The target was an Ecp2 effector protein domain-containing protein from Trichoderma.

Target sequence: MRSSVYAAAFFSLVTLGFAAECHPKVDPIPTFSLSDGRNLQNDVHGNQFQPPLEFPLTIDPAHTASFSVGSAIACIENAYSYESTRIGQTDLANAIQNIMDECDNGDGTTKGGKVDIIGDNGLPLEVLIQDRSLGCEN

Starting minibinder: MRLTFTFTKNGITIVITGEAETGDPAARAEFNLDVMRELKDRRENGDGDPEVLQAAYRAAWNLFRKYERLQ

Structure prediction before any mutation:
Amino acid sequence: MRSSVYAAAFFSLVTLGFAAECHPKVDPIPTFSLSDGRNLQNDVHGNQFQPPLEFPLTIDPAHTASFSVGSAIACIENAYSYESTRIGQTDLANAIQNIMDECDNGDGTTKGGKVDIIGDNGLPLEVLIQDRSLGCEN
Amino acid sequence: MRLTFTFTKNGITIVITGEAETGDPAARAEFNLDVMRELKDRRENGDGDPEVLQAAYRAAWNLFRKYERLQ
């Protein structure tokens, strides 16, 4: 698929619903260690949690799953009130990577950000990476 | 126009006010960043219960996200 239309606008329409949005770079929003975000990315990629997570990861209606490493917390939010949604291991690791790549302050710190993705069952969910002092909504 | 943040936890109520030209989502988002800044300052100065201050800080963050989405 990507090859047939690819080159075009350099994937011209690639941005819809999959680009990371960084948290505003303003003082009251806390910074955290980029390496902690990368470690969390790697822990998802290799499923290094104890016990290991079961993928696809199911997020119940109106619930948020969370994981933390050091100063970083990931929040996986399902805003649907009536249906579960699921995210695969590779998709979650890639979402975290996109946020860490886009939202790097360039000095080993980040304020984190978010990205919307489509779950394995076709329903949308939002992935956030942020300082653990912000917690996760719910 | 006067905007007010009120938060209660463990029998402690925090009230923070500010002035804005309007009450639209952008102005309310900015106000909640100001609330976060104030709560951070209080925590850093040991001015209040740290658990309550942190919970209020999270509440202001979630209000900021709410109003940011409405823009």

Nothing was measured in the laboratory: every structure and every effect reported here was a computational prediction.

## Design 1: R65→E

With R65→E, predicted binding weakened sharply, and no reliable complex emerged. R65, on the binder's second helix, had formed salt bridges with target E77, E126 and E137. Glutamate presumably turned that attraction into repulsion.

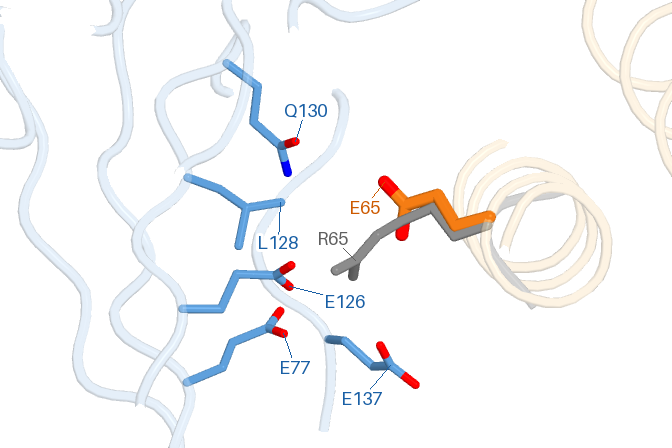
R65→E overlaid on the earlier pose near target E77, E126 and E137, with the old side chain gray, the new one orange and target residues blue. Dashes in these pictures mark polar contacts in a single prediction; the text goes by what most predictions agree on, which may be fewer bonds.

## Design 2: R69→Q

R69→Q probably impaired binding severely, as the binder could no longer be placed with confidence. R69, one helical turn beyond R65, had paired with target E126. Neutral glutamine cannot form a salt bridge, suggesting that the charge itself mattered.

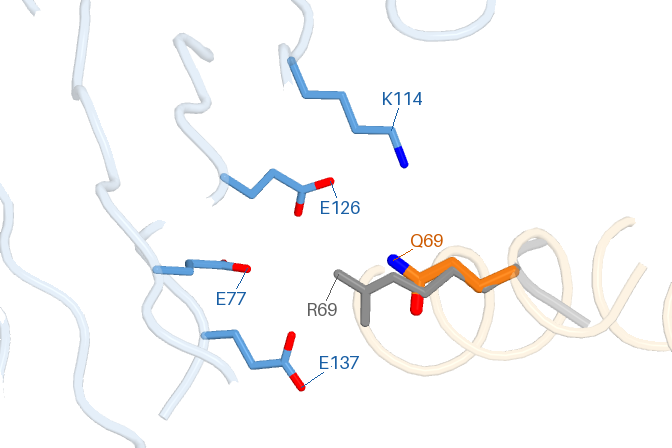
R69→Q overlaid on the earlier pose near target E77, K114, E126 and E137.

## Design 3: K40→R + W61→Y

Following K40→R + W61→Y, the modelled complex was less stable. R40, on the first helix, preserved the salt bridge to target D27. On the second, W61 had packed against target H23, I29 and L134; tyrosine kept the latter two and hydrogen-bonded to H23 and Q130.

Binder F64 and E68 gained packing, but R58 lost its hydrogen bond to target R132, and R65 its bridge to target E77. The smaller ring may have unsettled its neighbours, although neither substitution was tested alone.

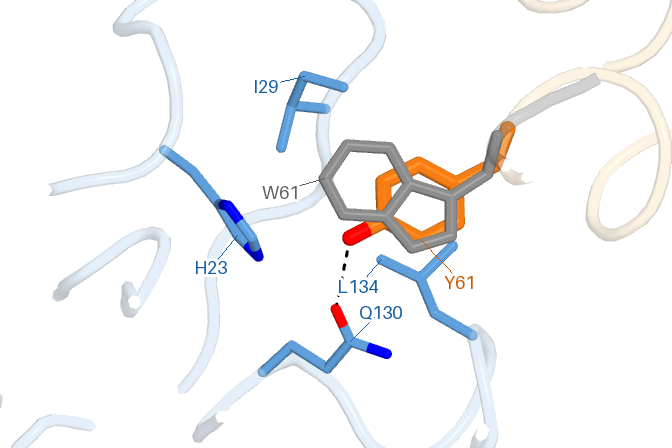
W61→Y with target H23, I29, Q130 and L134.

## Design 4: Y57→R + R58→S + F64→M

With Y57→R + R58→S + F64→M, predicted binding fell steeply, leaving no dependable pose. Y57 and R58 had both rested against target L134 and hydrogen-bonded to the target backbone, Y57 at P28 and R58 at R132 and S133. F64 had contacted target P24. Removing two rings and a long side chain likely stripped much of this second-helix surface.

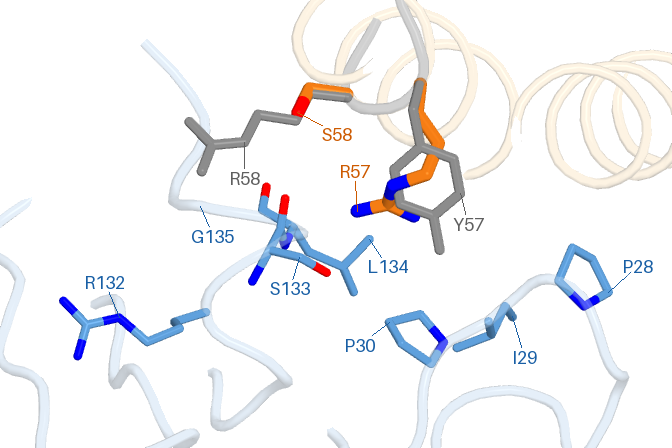
Y57→R and R58→S overlaid on the earlier pose near target P28, R132, S133 and L134.

## Design 5: Y57→F

Y57→F probably made no difference to binding in the model. Phenylalanine gave up the hydrogen bond to target P28 but packed against target P30 and L134, implying that the hydroxyl was dispensable. The starting design remained the incumbent.

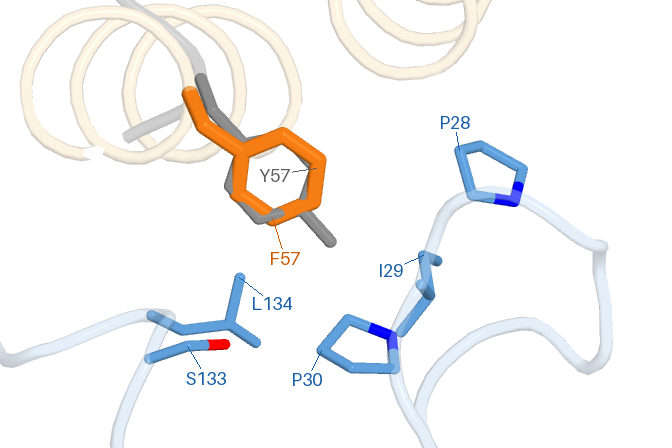
Y57→F with target P28, P30 and L134.

## Design 6: F64→Y

Following F64→Y, the predicted complex was about equally stable. Either ring lay against target P24, so the hydroxyl appeared to be tolerated. Binder R69 gained a salt bridge to target E137 without evident benefit, and the substitution was not retained.

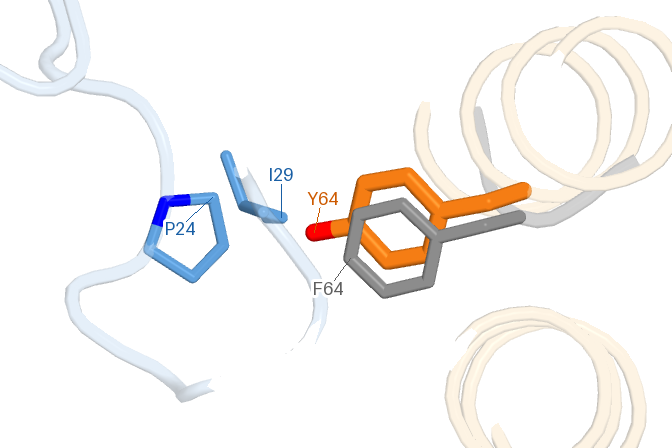
F64→Y with target P24 and I29.

## Design 7: Q54→L

With Q54→L, predicted binding improved, and this design became the incumbent. Q54, on the second helix, had hydrogen-bonded to the backbone of target S133, whereas leucine packed against that residue. An exposed hydrogen bond competes with water, so nonpolar contact may have been worth more.

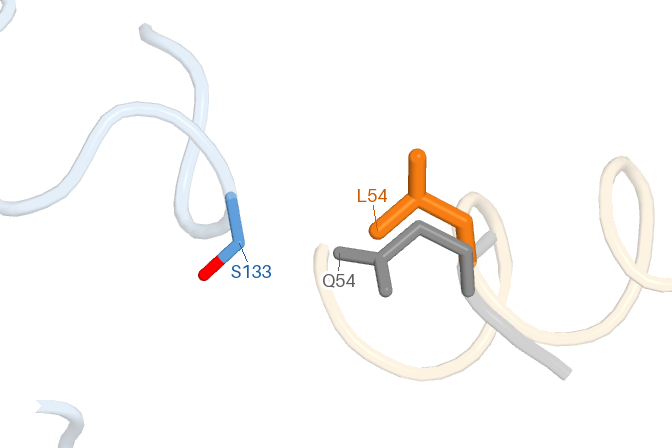
Q54→L with target S133.

## Design 8: R65→E

R65→E, now alongside L54, probably impaired binding, and the modelled pose shifted. Arginine had bridged target E77 and E126 and touched L128; glutamate instead lay against target P24, close to the like charge of E21. Binder L33, K40 and L54 lost their contacts with target I29, D27 and S133, respectively. Repulsion at one site had apparently disturbed both helices.

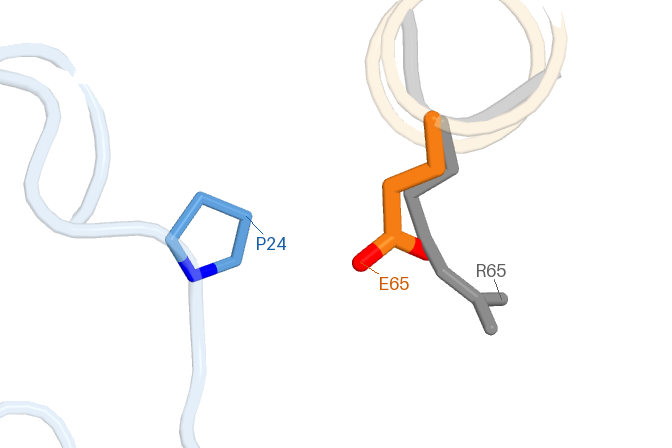
R65→E near target P24, with the old binder overlaid on the new pose.

## Design 9: Y57→E

Following Y57→E, the complex was predicted to be far less stable, with no credible arrangement. Tyrosine had hydrogen-bonded to target P28 and packed against S133 and L134. Since phenylalanine had been tolerated, the likely cause was replacing a ring with a charge beside nonpolar target residues.

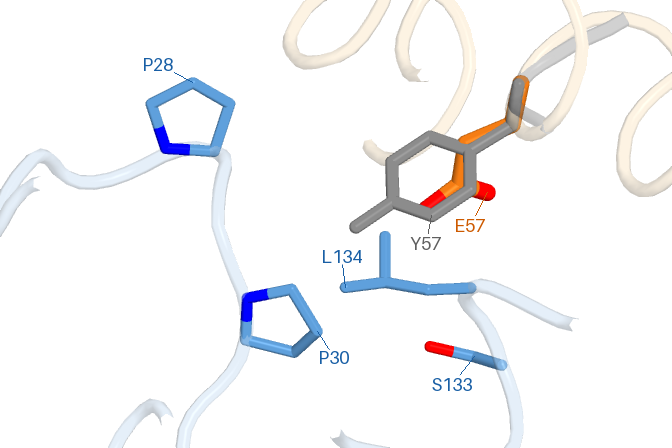
Y57→E overlaid on the earlier pose near target P28, S133 and L134.

## Design 10: E68→D + R69→D

With E68→D + R69→D, predicted binding weakened greatly, and the pose became uncertain. Both second-helix residues had been near like charges, E68 beside target E21 and R69 beside target K114. However, R69 had also bridged target E126, which aspartate would be expected to repel. This agreed with design 2, though E68→D may have contributed.

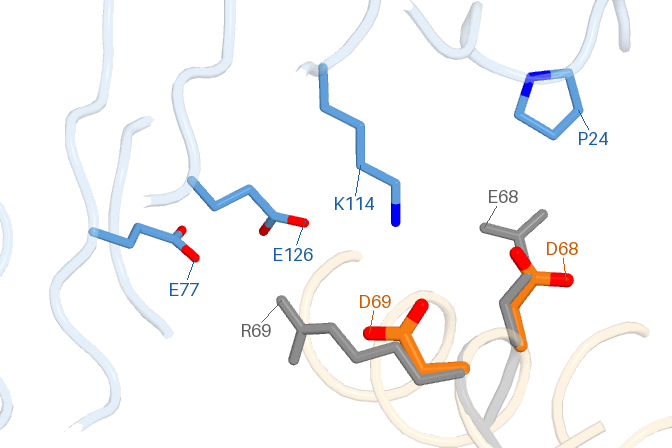
E68→D and R69→D overlaid on the earlier pose near target P24, E77, K114 and E126.

## Design 11: L54→V + R69→L

L54→V + R69→L probably impaired binding heavily; no trustworthy pose was obtained. Valine is shorter than leucine and less suited to helices, and might not have reached target S133. Leucine at 69 could not pair with target E126, a loss that may have been sufficient alone.

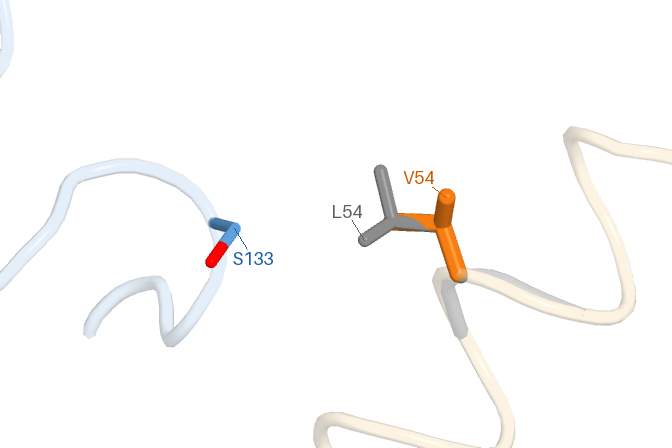
L54→V overlaid on the earlier pose near target S133.

## Design 12: K40→R + Y57→E + R65→E

Following K40→R + Y57→E + R65→E, the predicted complex was much less stable and its geometry unresolved. Arginine preserved the charge facing target D27, but the glutamates replaced a ring beside target L134 and the partner of target E77 and E126. Each had been unfavorable alone, making them the likely causes.

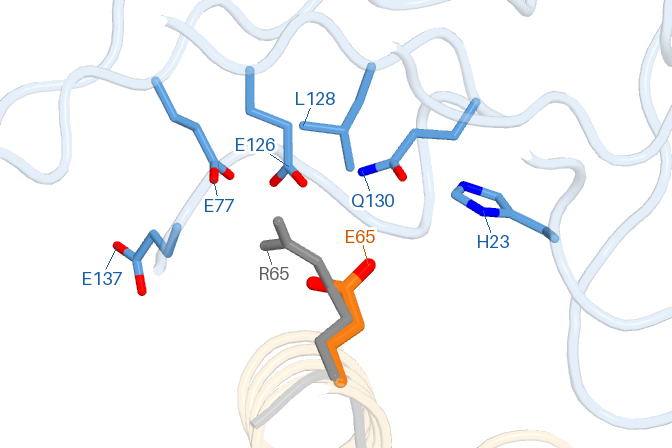
R65→E overlaid on the earlier pose near target E77, E126, L128 and E137.

## Design 13: M36→F + Y57→F + E68→D

With M36→F + Y57→F + E68→D, predicted binding dropped markedly, without a convincing pose. M36, on the first helix, had packed against target P28, where a rigid ring may have fitted poorly. Aspartate shortened the side chain near target E21 while keeping its charge. Y57→F had been neutral earlier, so suspicion fell on the other two.

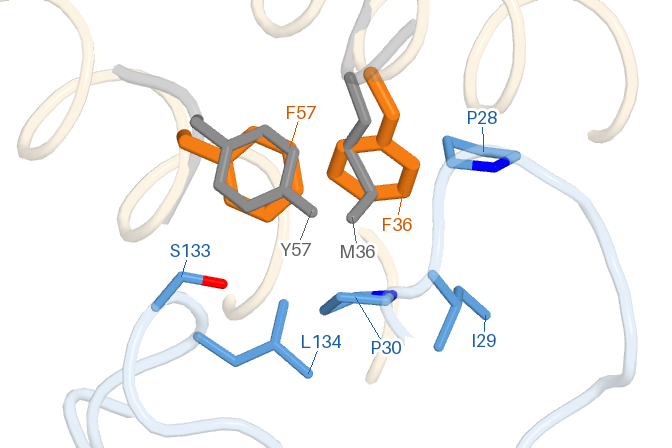
M36→F and Y57→F overlaid on the earlier pose near target P28, P30 and L134.

## Design 14: L33→Y + N62→D

L33→Y + N62→D probably impaired binding severely, and no reliable complex was modelled. L33, on the first helix, had fitted against target V26, P28 and I29, while N62, on the second, had hydrogen-bonded to the backbone of target E137. Tyrosine may have crowded the former site, or aspartate repelled the latter.

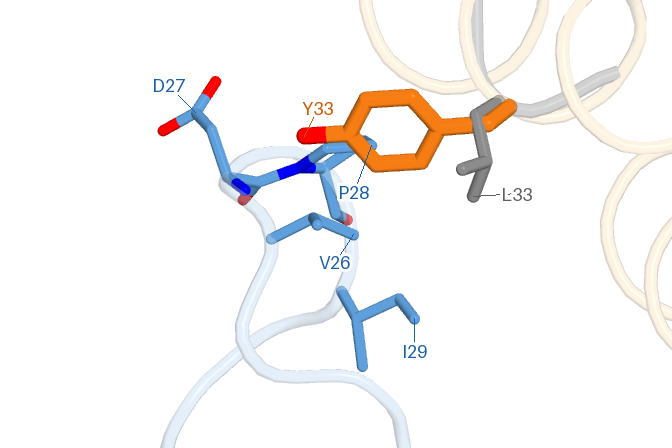
L33→Y overlaid on the earlier pose near target V26, P28 and I29.

## Design 15: K40→R + E51→D

Following K40→R + E51→D, the modelled complex was more stable, and both substitutions joined L54 in the new incumbent. R40 maintained the bridge to target D27, while position 51, on the second helix, made no consistent contact before or after.

Binder R37 gained a hydrogen bond to the target D27 backbone and F64 reached target I29, although L33 lost contact with target V26. A slight reseating may have helped, but neither substitution could be credited separately.

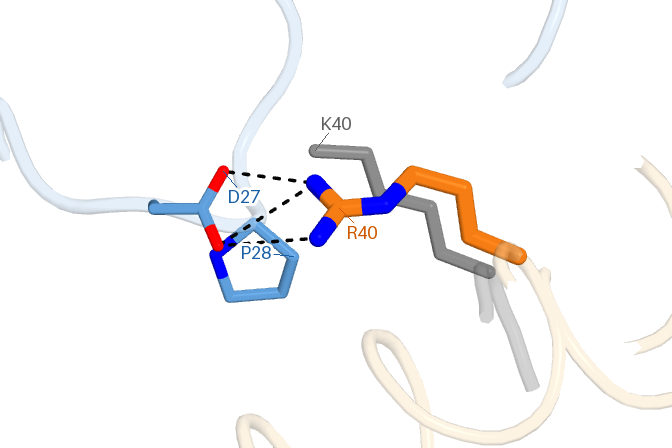
K40→R with target D27 and P28.

## Design 16: K9→A + N32→A + Y57→F

With K9→A + N32→A + Y57→F, predicted binding improved, and all three were carried forward. Positions 9, on the first strand, and 32, on the first helix, had no lasting target contact in either form. F57 stayed against target L134 but lost tyrosine's contacts with target P28 and S133. The contacts did not explain the gain, though A32 may have steadied its helix.

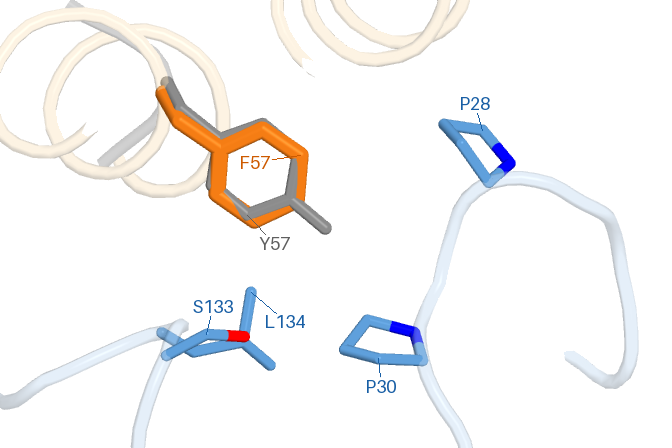
Y57→F with target P28, P30, S133 and L134.

## Design 17: R37→I + F57→R

R37→I + F57→R probably impaired binding greatly, leaving the binder without a well-defined position. R37, on the first helix, had held target D27 through a salt bridge and a backbone hydrogen bond, and had packed against P28. Isoleucine's side chain could make neither polar contact, and R57 replaced the ring beside target L134 with a charge. Either could have been responsible.

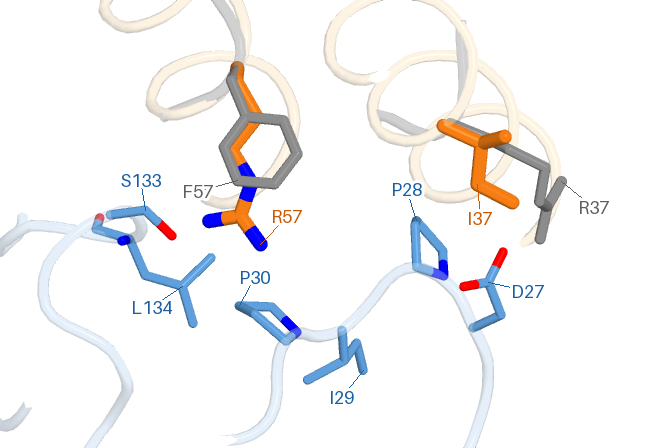
R37→I and F57→R overlaid on the earlier pose near target D27, P28 and L134.

## Final design and target preferences

Design 16 was the best overall, carrying K9→A + N32→A + K40→R + E51→D + Q54→L + Y57→F. Its interface was confidently modelled, and its predicted binding was far better than the starting design's.

Final sequence: MRLTFTFTANGITIVITGEAETGDPAARAEFALDVMRELRDRRENGDGDPDVLLAAFRAAWNLFRKYERLQ

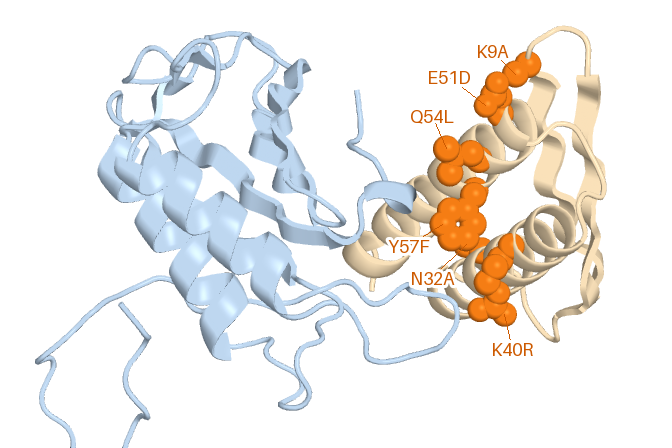
The final complex, with the target pale blue, the binder pale orange and side chains that differ from the start shown as orange spheres.

The predictions favored positive charge opposite two acidic regions of the target. Binder R65 and R69, facing the strand residues E77 and E126, were each shown to matter by single substitutions, although R69's bridge was not evident in the final model. Binder R37 and R40 paired with target D27.

Between these regions, the predictions favored nonpolar packing: leucine at binder position 54 against target S133, and an aromatic ring at 57 against target L134. Hydroxyls on the rings at 57 and 64 appeared optional. Binder L33 and M36 at target P28, W61 between target H23, I29 and L134, R58 along the target backbone at R132 and S133, and N62 at target E137 completed the interface, but were only varied in combinations.

The clearest things to avoid were an acid at binder position 65, loss of the positive charge at 69, and a charged side chain at 57. Less certainly, the predictions disfavored bulky rings at 33 or 36 and acids at 62.